Designing a minibinder against an ABM domain protein from Hyalangium

A phenylalanine on one of the target's helices lends its aromatic ring to a site that also takes in nearby loop prolines and a strand. The target is an ABM domain-containing protein from Hyalangium, possibly just one domain of it, and the binder is a helical miniprotein of 85 residues.

Target sequence: MQDEIVYVVAKLQARAGKEEALWKLIEPLVEPTRKEKGCRSYMALRDRSSPTVLTLVEEWDTEADLNTHLALPHLQKVFAQFADLLASPPEIIRYRRLA

Starting binder: MFEVIERYLAKENLSPEEVEEVLEEMHRILEEEAGKLTAEDLKELLRFLEEIAEKMRRSSIPYPAEVKINVLIYYEAVKRLLKRQ

Predicted starting complex, target first:
């Protein structure tokens, strides 16, 4: 389990009218995250049929690398702003690849 | 209004699943009971979240990062509602 690449899909449902503000909060994280230890890929996607939904699709070498990422102080500051920007808590799900 | 939350908090420790269940109940209250919430109610919710965070900090249970993030999100949400009166 710890040896396998961890896939993450994080769904961020913006409040109506807050989708641009959410992107401005998330966009600066993308390139630095890609440079973090264990980050294999990090993509920000906008749902084509529901533009208030921003989805992060990520690949990490290990759960430990992902846990380190999520504990970073600047990420904690981003999470603290989610109450103003998101309609609901983020849905962050870790996946094992099957195919 | 807070009976479900109080039942969970009466326990010495909460499992990660129990923390999520308390947060789900808080979500329901914030969404469905919004018009009934006084400043005193919001202060009590904040105190519950502080108590959850303290129980988690003292516990040897390895809480998933996602659970900790959600506690933070609700804490900030209630704090901002209280600030707005």
């Amino acid at each position: 389990m710890q040896d396998e690449i961890v896939y993450v899909v994080a769904k961020l449902q913006a409040r109506a009218g807050k989708e641009e503000a959410l992107w401005k909060l998330i966009e600066p994280l993308v390139e630095p995250t890609r440079k973090e230890k264990g980050c294999r890929s990090y993509m920000a996607l906008r749902d084509r049929s529901s533009p208030t939904v921003l989805t992060l699709v990520e690949e990490w070498d290990t759960e430990a690398d992902l846990n380190t990422h999520l504990a970073l102080p600047h990420l904690q500051k981003v999470f603290a702003q989610f109450a103003d920007l998101l309609a609901s808590p983020p849905e962050i799900i870790r996946y094992r690849r099957l195919a | 209004m807070f009976e479900v939350i109080e039942r969970y908090l009466a326990k010495e420790n909460l499992s990660p699943e129990e923390v999520e269940e308390v947060l789900e109940e808080m979500h329901r209250i914030l969404e469905e009971e919004a018009g009934k919430l006084t400043a005193e109610d919001l202060k009590e919710l904040l105190r519950f979240l502080e108590e959850i965070a303290e129980k988690m900090r003292r516990s040897s249970i390895p809480y998933p990062a996602e659970v900790k993030i959600n506690v933070l999100i609700y804490y900030e949400a209630v704090k901002r509602l209280l600030k707005r009166q």

Every structure and binding outcome here comes from computation, with nothing measured.

The starting binder meets the target through its fourth helix. Its A65 and I69 rest against target L70, with I69 also reaching target F79. Binder I73 lies against target F82 and P90, Y74 against target P89, and E76 against target A80. Binder E66 touches target I92 and forms a salt bridge with target R94, while binder R80 forms one with target D84.

All mutations are in the binder. Each design is made from and compared with the reference, the best design so far, beginning with the starting binder.

Design 1. What follows from E to M at position 66 and I to V at position 73?

Prediction: Binding is weaker, and the binder has no reliable placement. Methionine cannot keep the salt bridge to target R94, and valine offers less surface to target F82 and P90. Either loss could be responsible.

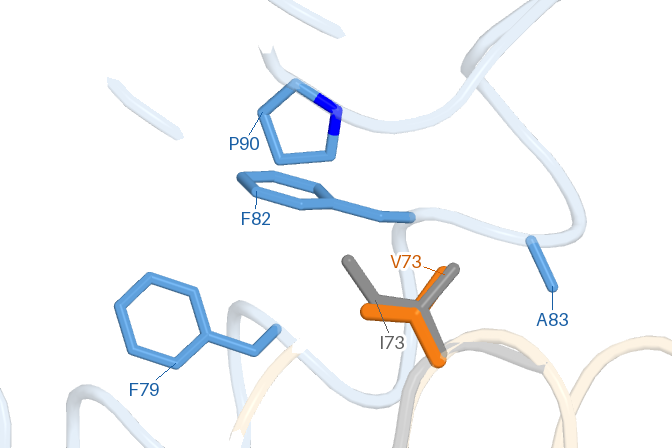
I to V at position 73 near target F82 and P90, overlaid on the reference pose, with the old side chain gray, the new one orange and the target blue. Here and below, any dashes link polar atoms that lie close in one sampled model; the discussion ignores those that don't recur across predictions.

Design 2. How does the binder fare with N to Q at position 70, L to F at 72, E to W at 76 and R to W at 80?

Prediction: It scores below the reference, with an uncertain pose. Large rings may fit poorly where E76 and L72 approach target A80, and tryptophan cannot pair with target D84 as arginine does.

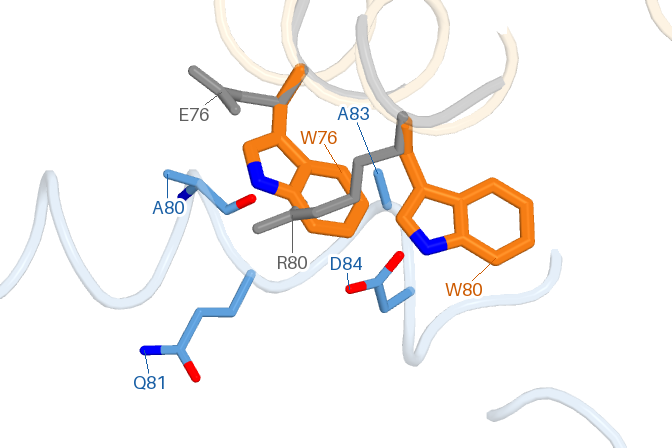
E to W at position 76 and R to W at 80 near target A80 and D84, overlaid on the reference pose.

Design 3. What does E to Q at position 76 do alone?

Prediction: It impairs binding and leaves the pose in doubt. Glutamine has nearly glutamate's shape, which suggests the charge matters, although the contact with target A80 does not explain why.

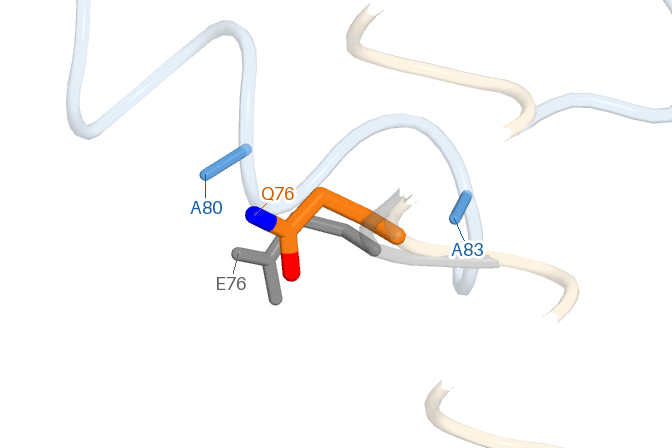
E to Q at position 76 beside target A80 and A83.

Design 4. What about E to L at position 31, I to D at 69, I to V at 73 and E to T at 76?

Prediction: The set is harmful, and no dependable complex emerges. Aspartate brings charge to where isoleucine meets the nonpolar target L70 and F79, a likely cost, but E76 is also lost.

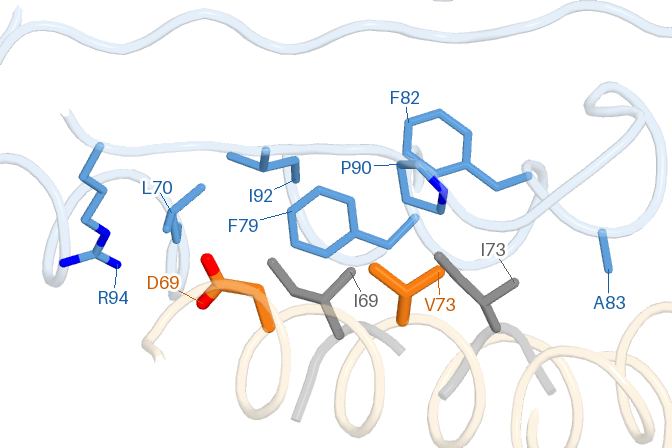
I to D at position 69 and I to V at 73 among target L70, F79, F82 and P90.

Design 5. What is the effect of E to K at position 31 with R to E at 80?

Prediction: The design binds worse, without a settled pose. Position 31 has no steady target contact, so suspicion falls on position 80, where attraction to target D84 would become repulsion.

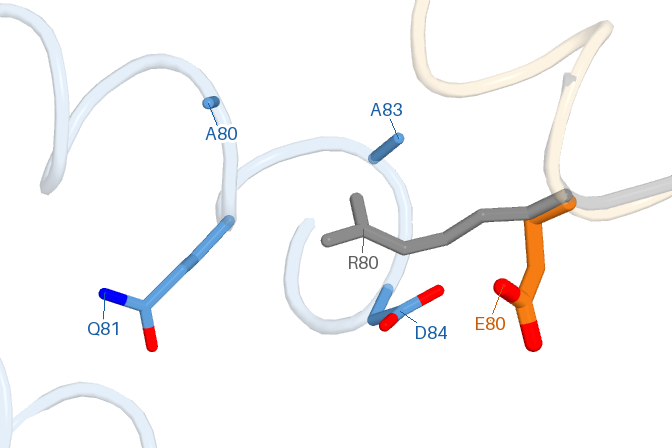
R to E at position 80 near target A80 and D84, overlaid on the reference pose.

Design 6. How do I to W at position 69 and R to K at 80 compare?

Prediction: They score below the reference, and the placement is unclear. Tryptophan may be too bulky beside target F79. Lysine keeps the charge facing target D84 but lacks arginine's broad hydrogen-bonding tip.

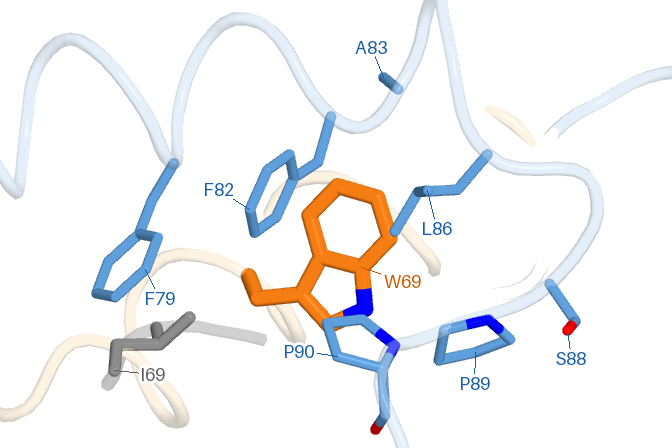
I to W at position 69 near target F79, F82 and P90.

Design 7. What comes of A to L at position 65 and E to F at 76?

Prediction: Binding weakens, with no trustworthy pose. Alanine already touches target L70, so leucine may crowd it, though losing E76 could suffice, as in design 3.

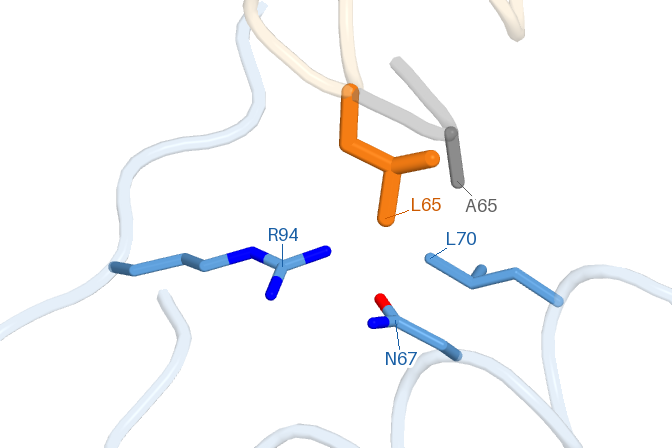
A to L at position 65 near target N67, L70 and R94.

Design 8. What happens with I to V at position 73 and R to N at 80?

Prediction: The pair impairs binding, and the binder's position is unresolved. Both side chains shrink, plausibly loosening contact with target F82 and P90, and neutral asparagine cannot form the salt bridge to target D84.

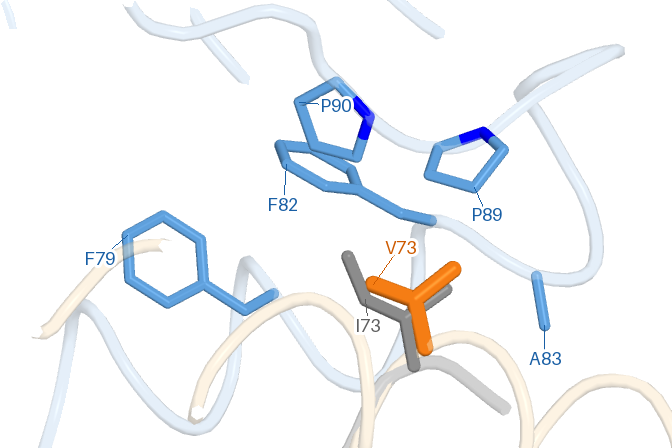
I to V at position 73 near target F79, F82 and P90.

Design 9. Where do E to K at position 31, I to F at 69, I to K at 73 and R to Y at 84 leave the binder?

Prediction: It binds worse and cannot be placed with confidence. Lysine's charge seems ill suited to target F82 and P90, and phenylalanine changes the shape facing target F79. Neither effect is isolated.

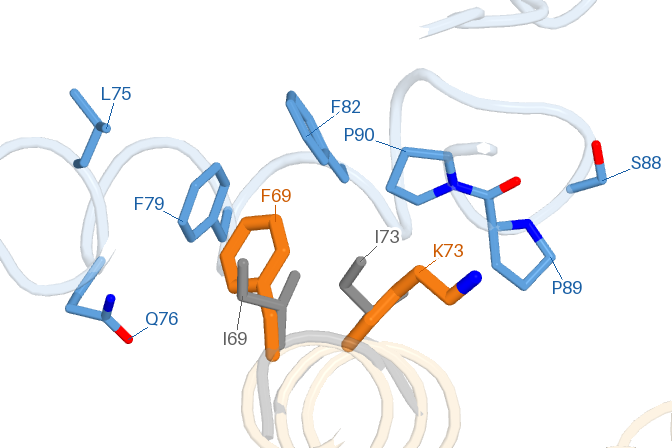
I to F at position 69 and I to K at 73 near target F79, F82 and P90, overlaid on the reference pose.

Design 10. What results from S to E at position 60 and N to H at 70?

Prediction: Binding is stronger, and this becomes the reference. Asparagine only grazes target P89 and P90, whereas histidine lies against P89 and hydrogen-bonds to the backbone of P90. Binder I73 also gains contact with target A83. Loop position 60 stays clear of the target, so histidine is the likelier cause, though not tested alone.

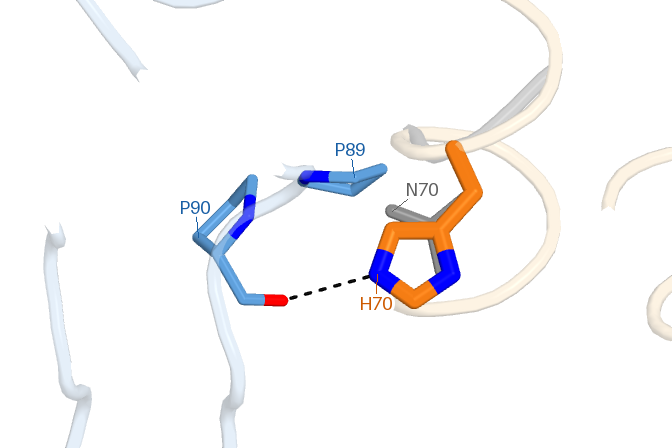
N to H at position 70 beside target P89 and P90.

Design 11. What does E to N at position 76 do?

Prediction: The design scores far below the reference, and its pose is unreliable. Asparagine gives up both charge and length at the contact with target A80.

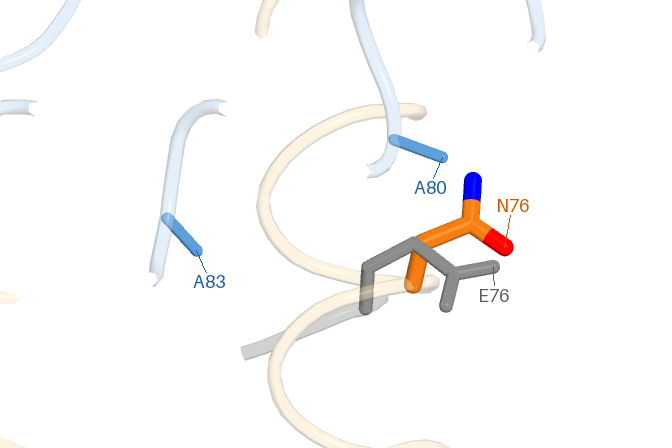
E to N at position 76 beside target A80 and A83.

Design 12. How about E to K at position 66, E to D at 76, R to F at 80 and R to Y at 84?

Prediction: Binding is much weaker, with no clear docking arrangement. Lysine would face the like-charged target R94. Phenylalanine can make neither binder R80's salt bridge to target D84 nor its hydrogen bond to the backbone of target A80. Any of the mutations may contribute.

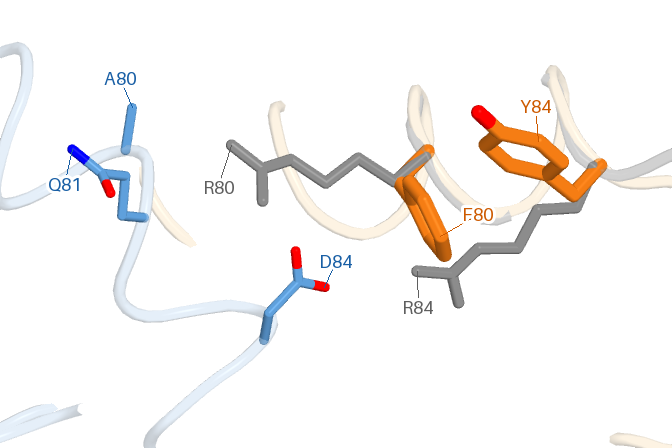
R to F at position 80 and R to Y at 84 near target A80, Q81 and D84, overlaid on the reference pose.

Design 13. What is the effect of A to L at position 77?

Prediction: It improves binding greatly and is carried forward. Alanine brushes target A83, and leucine brushes both A83 and target R15, while binder I73 loses its A83 contact. These small shifts do not explain so large a gain; leucine may add nonpolar cover at the interface edge.

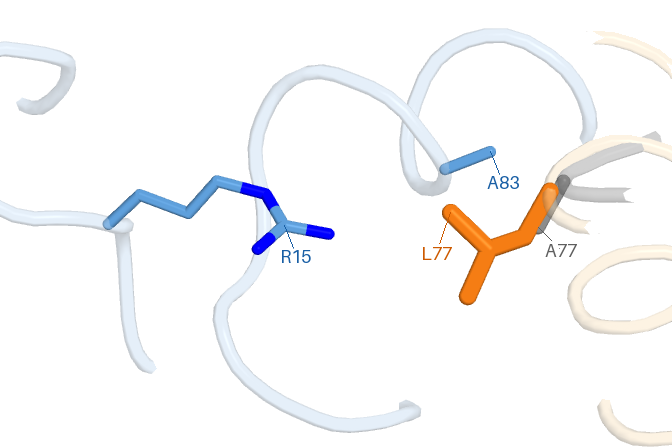
A to L at position 77 beside target R15 and A83.

Design 14. What follows from H to R at position 27, E to Q at 66, L to W at 72 and R to K at 84?

Prediction: The design binds far worse, and no pose is convincing. Glutamine removes the charge paired with target R94, a plausible cause. The other residues make only light contacts, though tryptophan could crowd target F79.

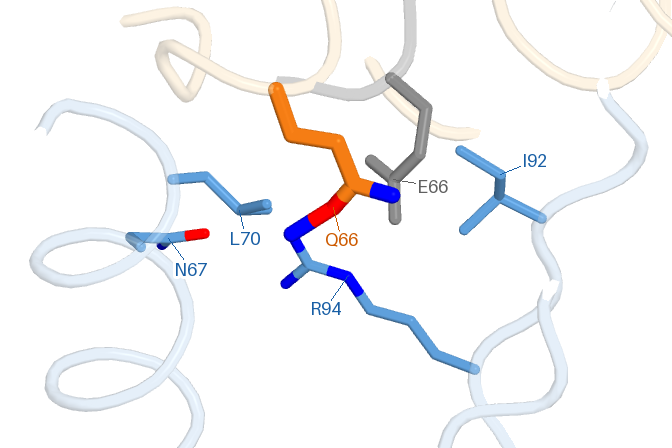
E to Q at position 66 near target I92 and R94.

Design 15. What does H to D at position 70 do?

Prediction: It is very harmful to binding. Aspartate merely skims target P89 and P90, losing the close contact and the hydrogen bond. At neutral pH it has no side-chain hydrogen to donate to a backbone carbonyl. This supports a role for histidine in design 10.

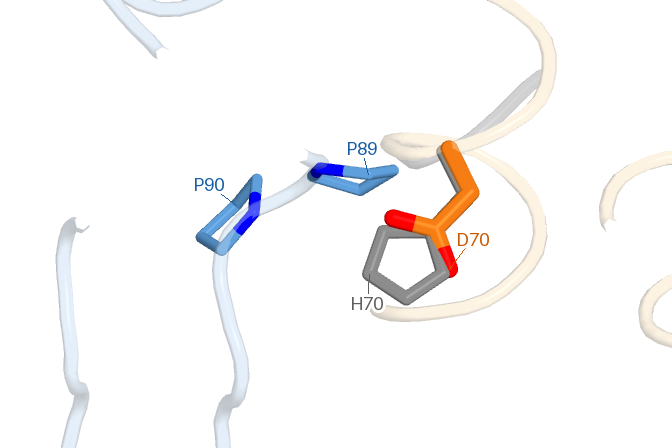
H to D at position 70 beside target P89 and P90.

Design 16. How does the binder fare with E to W at position 66 and I to L at 69?

Prediction: It scores far lower, with an indeterminate pose. Tryptophan forfeits the salt bridge to target R94, and leucine branches differently against target F79. Their effects cannot be separated.

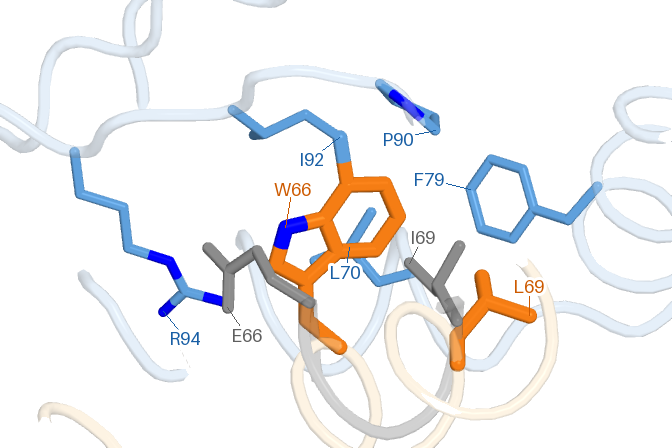
E to W at position 66 and I to L at 69 near target L70, F79, I92 and R94.

Design 17. What comes of V to A at position 4, A to P at 39, I to P at 61 and L to R at 81?

Prediction: The set is helpful to binding and joins the reference. None of these positions steadily touches the target before or after, yet binder E76 and L77 now settle against target A83. The effect is presumably indirect, perhaps through the binder's fold, and no single mutation can be credited.

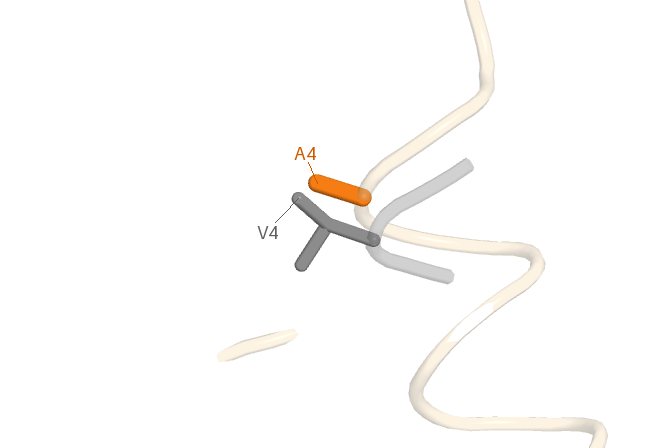
V to A at position 4, with no target residue near enough to draw.

Design 18. What happens with A to N at position 65, E to T at 66, Y to F at 74 and L to I at 77?

Prediction: Binding is far weaker, and the binder shifts. These positions lose their contacts with target L70, I92, R94, P89 and A83. Elsewhere, binder H70 leaves target P89, binder E76 leaves target A83, and binder R84 loses a salt bridge to target D84. With so much moving, the cause is unclear.

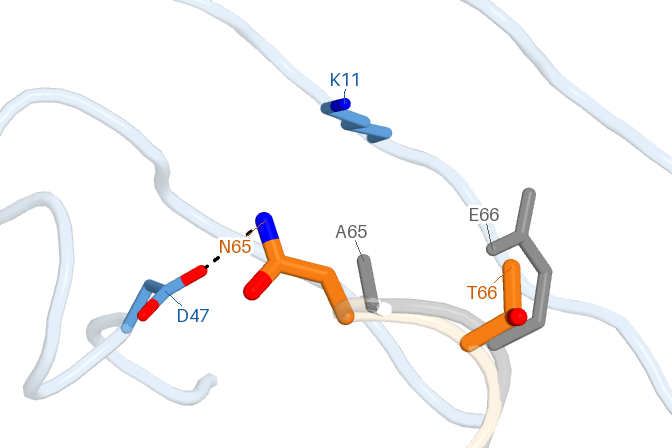
A to N at position 65 and E to T at 66 with target K11 and D47, the reference overlaid on the variant's pose.

Design 19. What does E to D at position 76 do?

Prediction: It severely impairs binding and leaves no credible pose. Aspartate keeps the charge but may be too short to lie against target A80 and A83. Together with designs 3 and 11, this suggests that both length and charge matter.

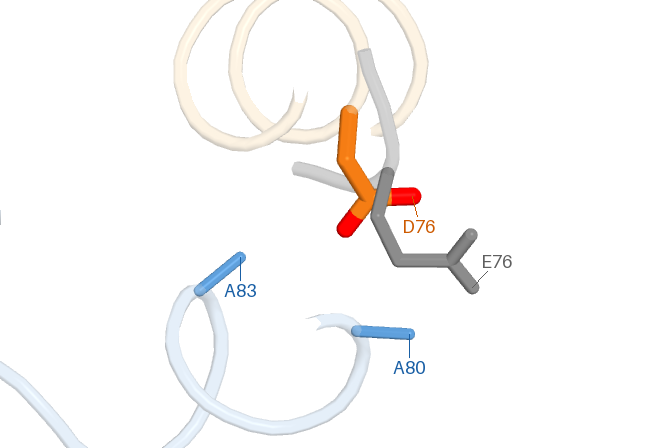
E to D at position 76 beside target A80 and A83.

The best design overall is design 17, which also carries the mutations of designs 10 and 13. It is predicted to bind far better than the starting binder, with a confidently modelled interface.

Final binder: MFEAIERYLAKENLSPEEVEEVLEEMHRILEEEAGKLTPEDLKELLRFLEEIAEKMRRSEPPYPAEVKIHVLIYYELVKRRLKRQ

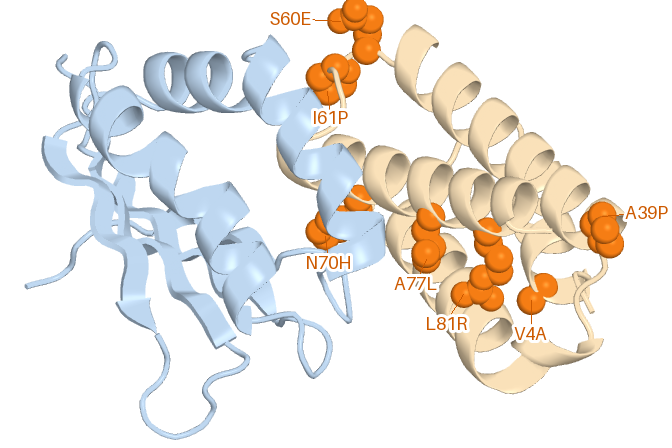
The final complex, with the target pale blue, the binder pale orange and side chains that differ from the start as orange spheres.

For this target, the predictions favor a helix with a nonpolar middle and charged ends. In the middle, binder I69 and L72 meet target F79, I73 meets target F82 and P90, and Y74 meets target P89. At one end, a small A65 sits by target L70 and binder E66 pairs with target R94. At the other, binder R80 and R84 pair with target D84. Most of these preferences are tentative, since they rest on combined mutations.

Single mutations give firmer support to three binder positions: histidine at 70, for target P89 and the P90 backbone; glutamate at 76, against target A80 and A83; and leucine rather than alanine at 77, beside target A83. The predictions argue against shortening or neutralizing E76, putting aspartate at 70, breaking the salt bridges, or adding charge or large rings to the nonpolar middle.